Researcher: The target is a thioredoxin domain-containing protein from Acidithiobacillaceae, with the sequence: MVQKVSELGFWQRMSESRDWVILFFSSAGCASCKHWRRLLSEYERQRSDLVVWEVDAGIDMGLTREFEVYHLPALFLFRDGRYQRPIQVEARLPALDAWLKAREQWPAEELP

The starting design is a 65-residue minibinder: QEPLIFFNFGDYQYILSLKDLKNVVENGEVFKYLPVPEYEDEEIVKQFIEEAKKAYEAALKRLSQ

Where do they meet?

Modeller: Every structure and outcome here is a computed prediction, with nothing measured in an assay. The binder's second strand runs along a target loop, with backbone hydrogen bonds from binder Gln13 to target Leu72 and from binder Ile15 to target Tyr70. On the binder's first strand, Leu4 rests against target Met61, and Phe6 against target Ala57 and Gly58.

Researcher: The first mutant changes binder glutamate 2 to glycine and isoleucine 15 to valine. Glu2 makes a backbone hydrogen bond to target Arg65, and Ile15 lies against target Tyr70 and Leu72. What happens?

Modeller: It ranks better and becomes the incumbent, the design on which further changes are made. The backbone bonds persist, Val15 keeps its contact with target Leu72, and binder Leu4 gains target Thr64. Smaller side chains may let the strands settle, though neither change is isolated.

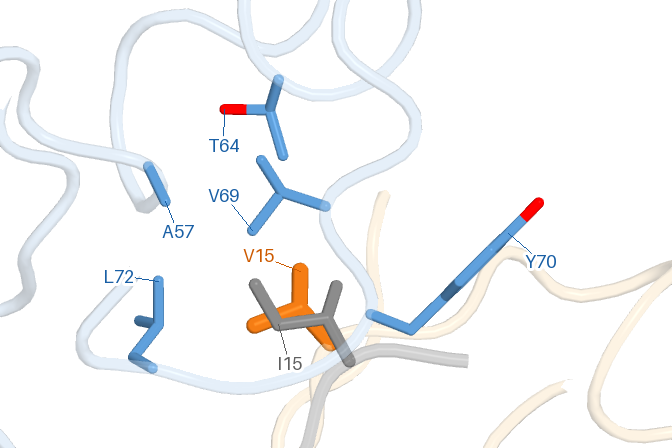
Isoleucine 15 to valine, with the old side chain gray, the new one orange, and target residues including Tyr70 and Leu72 blue. These views use one predicted model apiece and draw its polar contacts as dashes; the discussion ignores those that don't recur across predictions.

Researcher: What about proline 3 to glutamine with aspartate 11 to glutamine? Both sit in loops, the proline grazing target Met61 and Arg65, the aspartate target Ser32.

Modeller: This is a poorer predicted binder. Binder Gln3 only brushes target Met61, Gln11 has no stable partner, and binder Lys32 loses a hydrogen bond to target Tyr70. The original residues may help shape their loops.

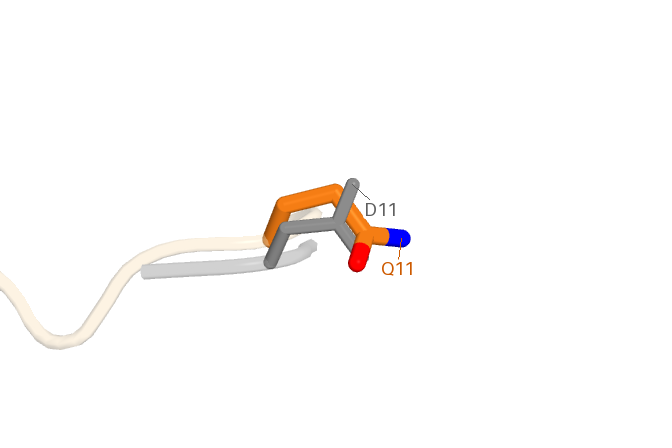
Aspartate 11 to glutamine, with no target residue near enough to draw.

Researcher: Next come glutamine 13 to glutamate, tyrosine 33 to lysine and proline 35 to glycine. Gln13 hydrogen-bonds to target Ser27 and the Gly29 backbone. Of the loop residues, Tyr33 touches target Tyr70 and Pro35 nothing consistently.

Modeller: The set is predicted to be advantageous and becomes the incumbent. Glu13 keeps the bond to target Ser27 and lies against Gly29 and Cys30. Lys33 still meets target Tyr70 and adds a salt bridge to target Glu68. Either polar side chain could contribute, but the credit cannot be divided.

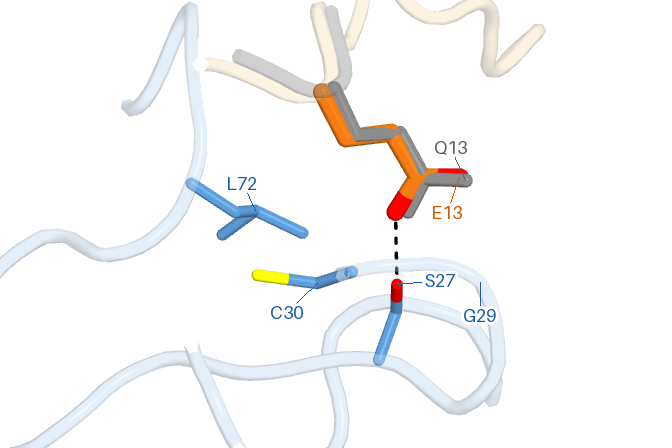
Glutamine 13 to glutamate beside target Ser27, Gly29, Cys30 and Leu72.

Researcher: And asparagine 8 to phenylalanine with leucine 34 to isoleucine? Asn8, on the first strand, skims target Gly29, while loop residue Leu34 leans on target Tyr70.

Modeller: That ranks worse. Both new side chains make only glancing contact, binder Glu13 slips off target Gly29 and Cys30, and binder Tyr12 leaves target Pro73. The added ring may crowd the neighbouring strand.

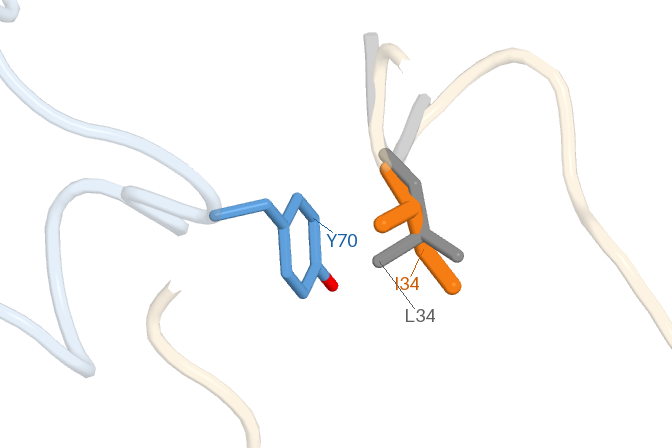
Leucine 34 to isoleucine beside target Tyr70.

Researcher: Take leucine 4 to valine, asparagine 8 to threonine and glutamate 13 to aspartate. Leu4 spans target Met61, Thr64 and Arg65, Asn8 is near target Gly29, and Glu13 reaches target Ser27.

Modeller: It is far less likely to bind, by the model. No reliable placement emerges, so contacts cannot explain it. Shorter side chains at 4 and 13 might fall short of their partners.

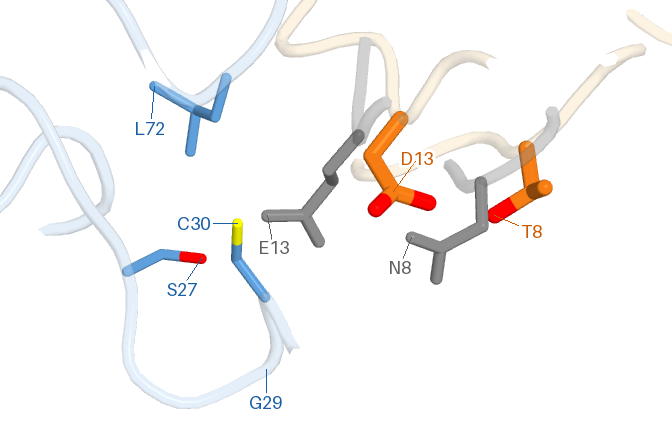
Glutamate 13 to aspartate and asparagine 8 to threonine near target Ser27, Gly29 and Cys30.

Researcher: How do tyrosine 14 to methionine and valine 15 to methionine fare? These second-strand side chains touch target His71 and Leu72, respectively.

Modeller: The mutant ranks far worse. Both contacts survive, and Met15 adds target Ala57 and Val69. However, binder Leu4 loses target Thr64 and Arg65, and binder Phe6 loses target Ala57, suggesting that the new fit displaces the first strand.

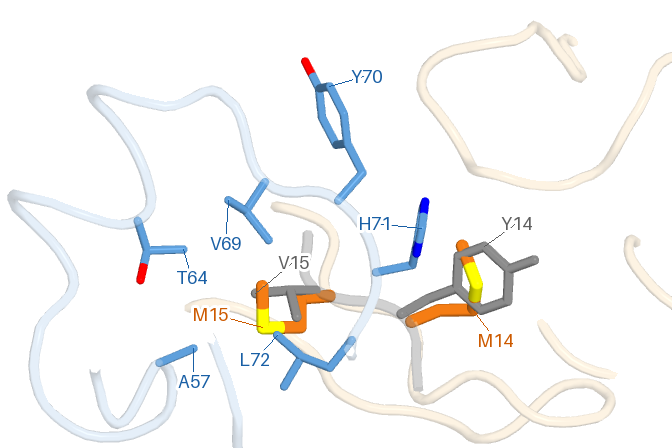
Valine 15 to methionine and tyrosine 14 to methionine near target Ala57, His71 and Leu72.

Researcher: Consider leucine 4 to alanine, aspartate 11 to asparagine, glutamate 13 to isoleucine and lysine 33 to leucine. Their target partners include, in order, Met61, Ser32 faintly, Ser27 and Glu68.

Modeller: Together they are predicted to be highly damaging. Ile13 keeps its backbone bond, but its side chain cannot hydrogen-bond to target Ser27. Leu33 cannot form the salt bridge, and Ala4 misses target Thr64 and Arg65. These losses probably outweigh a new salt bridge from binder Asp20 to target Arg65.

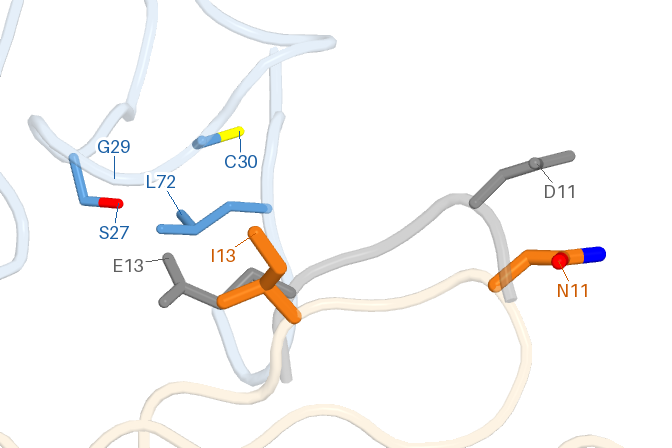
Glutamate 13 to isoleucine and aspartate 11 to asparagine near target Ser27, Cys30 and Leu72.

Researcher: What of asparagine 8 to serine, tyrosine 12 to threonine, glutamate 13 to phenylalanine and phenylalanine 31 to leucine? Asn8 grazes target Gly29, Tyr12 covers target His71 and Pro73, Glu13 bonds to target Ser27, and Phe31 meets target Tyr70.

Modeller: That is a much poorer predicted binder. Phe13 fits against target Gly29, Cys30 and Leu72 without the Ser27 bond, Thr12 misses target Pro73, and Ser8 and Leu31 make no lasting contact. Hydrophobic bulk at 13 apparently cannot offset the losses.

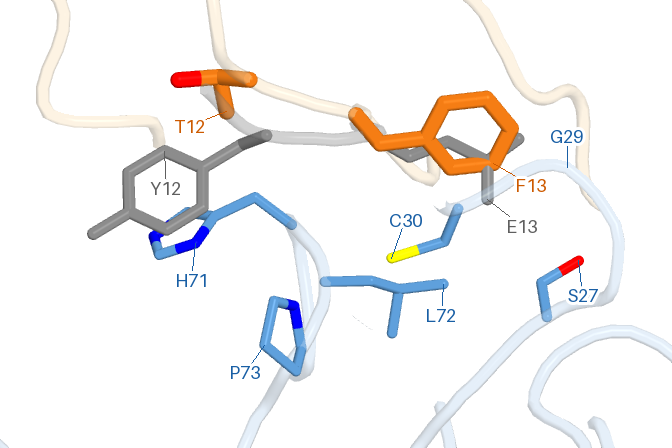
Glutamate 13 to phenylalanine and tyrosine 12 to threonine near target Ser27, His71 and Pro73.

Researcher: Valine 15 to isoleucine and lysine 33 to tyrosine restore starting residues. Val15 currently touches target Leu72, and Lys33 target Glu68 and Tyr70. What follows?

Modeller: The pair ranks worse. Ile15 adds contact with target Thr64 and Tyr70, but the salt bridge goes, binder Phe6 leaves target Leu72, and binder Leu34 leaves target Tyr70. The restored residues may compete with their neighbours for space.

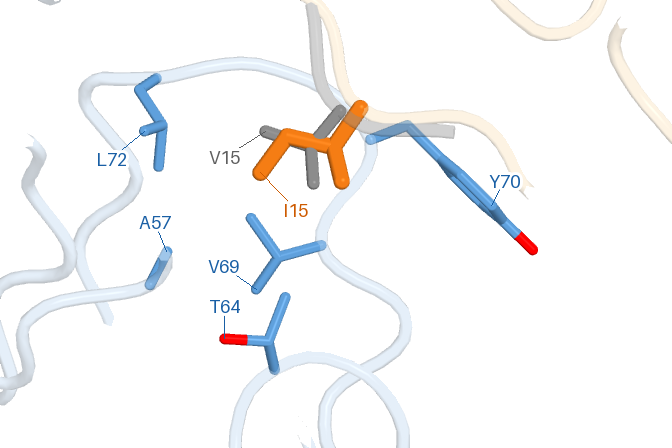
Valine 15 to isoleucine among target Thr64, Tyr70 and Leu72.

Researcher: Now aspartate 20 to isoleucine, glutamate 38 to aspartate, isoleucine 44 to valine and glutamate 51 to lysine. Asp20, in the first helix, just reaches target Tyr70. The others, in a loop and the second helix, have no regular target partner.

Modeller: This mutant is a better predicted binder, and all four changes enter the incumbent. Ile20 settles against target Tyr70, whose ring plausibly suits a hydrocarbon better than a carboxylate, though the other changes may contribute. Binder Lys33 loses its salt bridge to target Glu68, so that pairing appears dispensable.

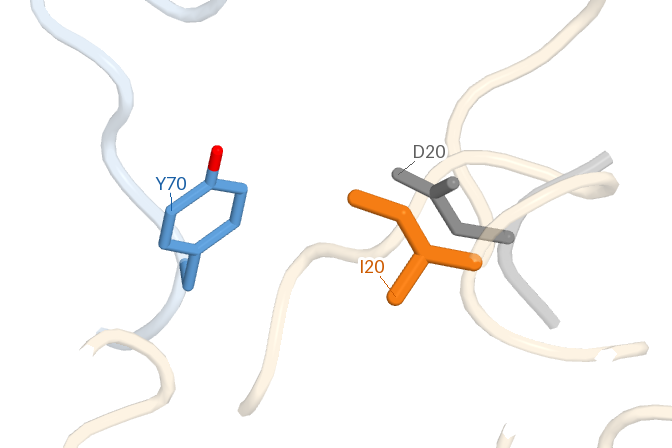
Aspartate 20 to isoleucine beside target Tyr70.

Researcher: What about glutamate 13 to methionine, serine 17 to tryptophan and glycine 35 to glutamine? Glu13 bonds to target Ser27, Ser17 on the same strand has no settled contact, and Gly35 brushes target His71.

Modeller: It ranks far worse, and the model cannot place it with confidence. Losing the polar group at 13 is a possible cause, but there are no dependable contacts to confirm it.

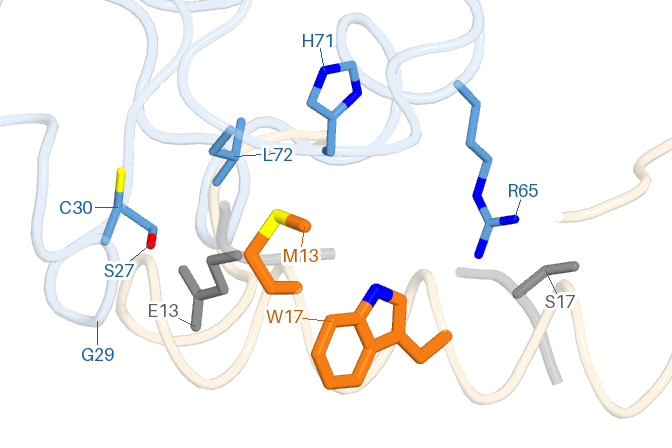
Glutamate 13 to methionine and serine 17 to tryptophan, overlaid on the earlier design's pose, with target Ser27, Arg65 and His71.

Researcher: Another combines leucine 4 to serine, tyrosine 12 to histidine, leucine 34 to tryptophan and glycine 35 to histidine. Leu4 lies along the target's Met61 helix, Tyr12 on target His71 and Pro73, Leu34 on target Tyr70, and Gly35 near target His71.

Modeller: The combination is predicted to be severely damaging. Ser4 hydrogen-bonds to target Arg65 but loses Thr64, and His12 loses target Pro73. Trp34 holds target Tyr70 while binder Ile20 comes away from it. The new bond seems a poor trade for nonpolar contact.

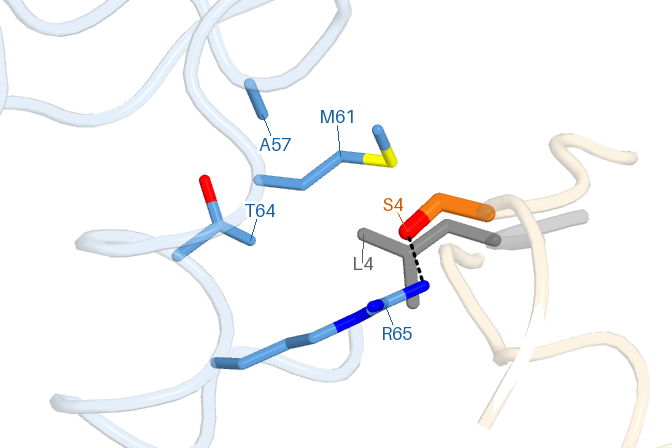
Leucine 4 to serine beside target Met61, Thr64 and Arg65.

Researcher: And valine 15 to leucine, leucine 16 to tryptophan and leucine 34 to tyrosine? Val15 sits against target Leu72, and both original leucines against target Tyr70.

Modeller: They are predicted to be tolerated, ranking about level, so the incumbent stays. Leu15 spreads across target Thr64 and Val69 through Leu72, Trp16 hydrogen-bonds to the target Tyr70 backbone, and Tyr34 still touches that residue. Binder Leu4 loses target Thr64 and Arg65, so gains and losses may cancel.

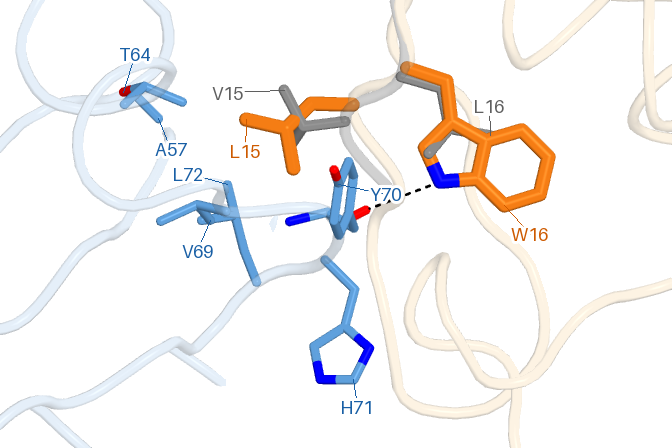
Valine 15 to leucine and leucine 16 to tryptophan near target Val69, Tyr70 and Leu72.

Researcher: How about leucine 4 to proline with tyrosine 12 to phenylalanine? Leu4 contacts target Met61, Thr64 and Arg65, and Tyr12 target His71 and Pro73.

Modeller: This is less likely to bind, by the model. Pro4 retains only target Met61, Phe12 only target His71, and binder Gly2 loses its backbone bond to target Arg65. Proline's constrained backbone may distort the first strand.

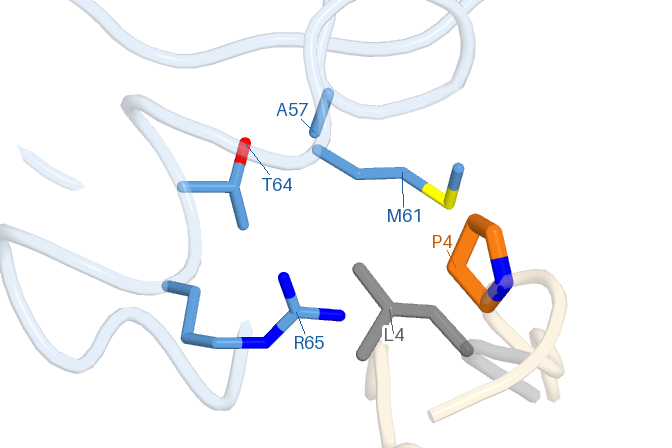
Leucine 4 to proline beside target Met61, Thr64 and Arg65.

Researcher: Take phenylalanine 6 to asparagine, tyrosine 14 to methionine and leucine 34 to isoleucine. Phe6 covers target Ala57 and Gly58, Tyr14 target His71, and Leu34 target Tyr70.

Modeller: That mutant ranks far worse. Asn6 finds no stable partner, Met14 stays on target His71, and Ile34 trades its target Tyr70 contact for a backbone bond to His71. A small amide probably cannot cover the alanine and glycine surface as a ring does, although both other changes also appear in earlier lower-ranked mutants.

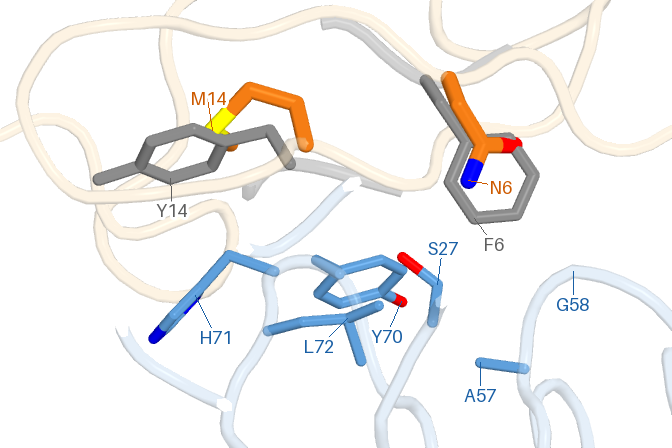
Phenylalanine 6 to asparagine and tyrosine 14 to methionine near target Ala57, Gly58 and His71.

Researcher: What happens with glutamate 13 to glutamine, valine 15 to isoleucine and lysine 33 to tyrosine? Their present target partners include Ser27, Leu72 and Tyr70, respectively.

Modeller: The result is a much poorer predicted binder. Gln13 keeps the glutamate's contacts and adds a bond to the target Gly29 backbone, while binder Phe6 loses target Ala57 and binder Leu34 loses target Tyr70. The other two reversions cost less on an earlier incumbent, hinting that glutamate's charge matters, though the contacts do not show why.

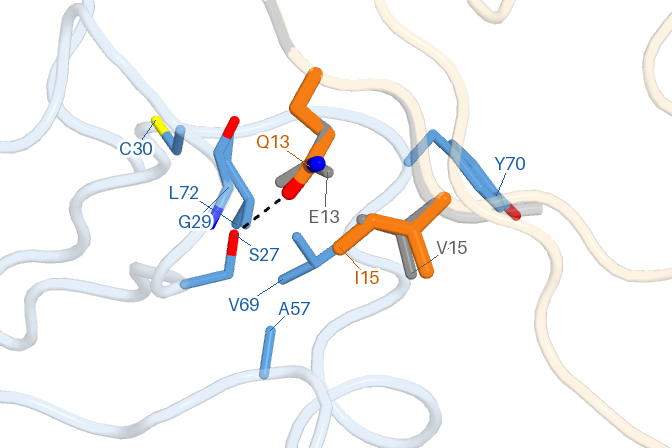
Glutamate 13 to glutamine and valine 15 to isoleucine near target Ser27, Gly29, Tyr70 and Leu72.

Researcher: And phenylalanine 6 to glutamate with valine 15 to phenylalanine? Phe6 lies over target Ala57 and Gly58, and Val15 against target Leu72.

Modeller: These are predicted to be strongly damaging. Phe15 touches target Val69 through Leu72, but Glu6 has no consistent contact, and binder Leu4 loses target Met61 and Thr64. Charge at 6, bulk at 15, or both may lift the first strand away.

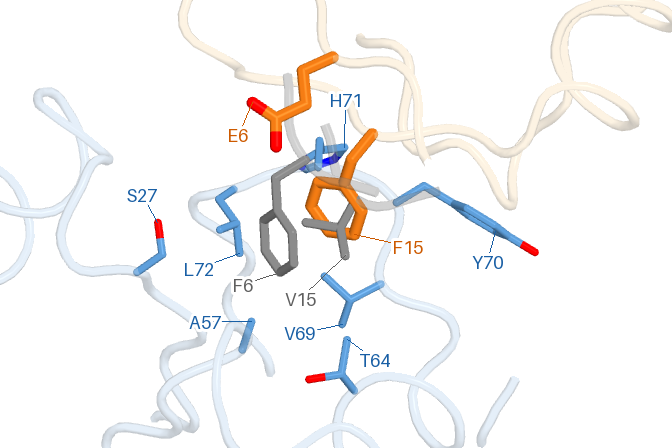
Valine 15 to phenylalanine and phenylalanine 6 to glutamate near target Ala57, Val69 and Leu72.

Researcher: Consider phenylalanine 6 to threonine, asparagine 8 to glutamine, aspartate 11 to arginine and isoleucine 20 to tryptophan. Phe6 meets target Ala57 and Gly58, and Ile20 target Tyr70, while Asn8 and Asp11 skim target Gly29 and Ser32.

Modeller: By the model, it is far less likely to bind, and no trustworthy arrangement appears. Removing the ring at 6 fits the earlier pattern, but remains a guess at the cause.

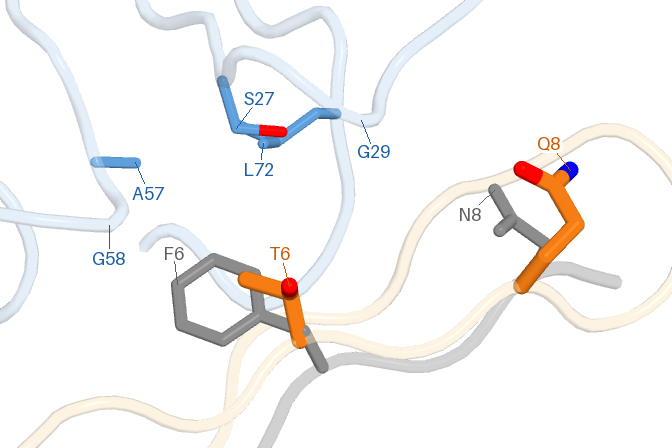
Phenylalanine 6 to threonine and asparagine 8 to glutamine near target Gly29, Ala57 and Gly58.

Researcher: Which design comes out best overall?

Modeller: The incumbent carrying Gly2, Glu13, Val15, Ile20, Lys33, Gly35, Asp38, Val44 and Lys51 ranks far better than the start and has a confident predicted interface. Its sequence is: QGPLIFFNFGDYEYVLSLKILKNVVENGEVFKKLGVPDYEDEEVVKQFIEKAKKAYEAALKRLSQ

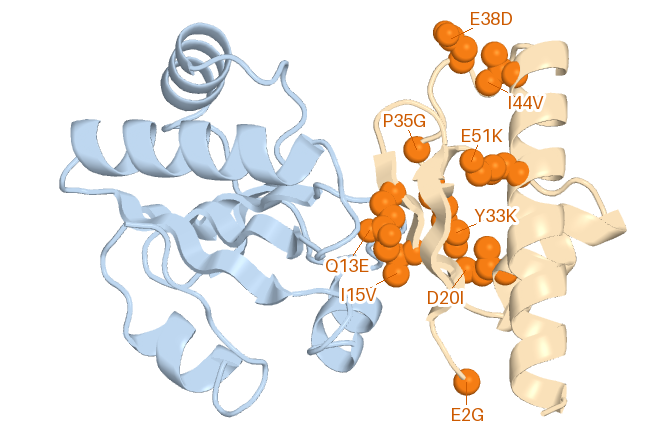
The whole final complex, with the target pale blue, the binder pale orange, and side chains that differ from the start as orange spheres.

Researcher: What does this target want from a binder?

Modeller: The predictions favor a strand whose backbone pairs with target Leu72 and Tyr70 through binder positions 13 and 15. They favor glutamate at 13, reaching target Ser27, and compact valine at 15, although leucine is tolerated in one combination. Binder Leu4 supplies aliphatic contact with the target's Met61 helix, Phe6 an aromatic cover for target Ala57 and Gly58, and Tyr12 and Tyr14 rings beside target His71. Around target Tyr70, the preference is for hydrophobic side chains at binder positions 16, 20 and 34, with lysine at 33.

Because the changes come in groups, these preferences are inferences. The predictions argue against shortening Leu4, making position 6 polar, replacing Glu13 or the tyrosines at 12 and 14, and gaining contact at 15 at the expense of the first strand.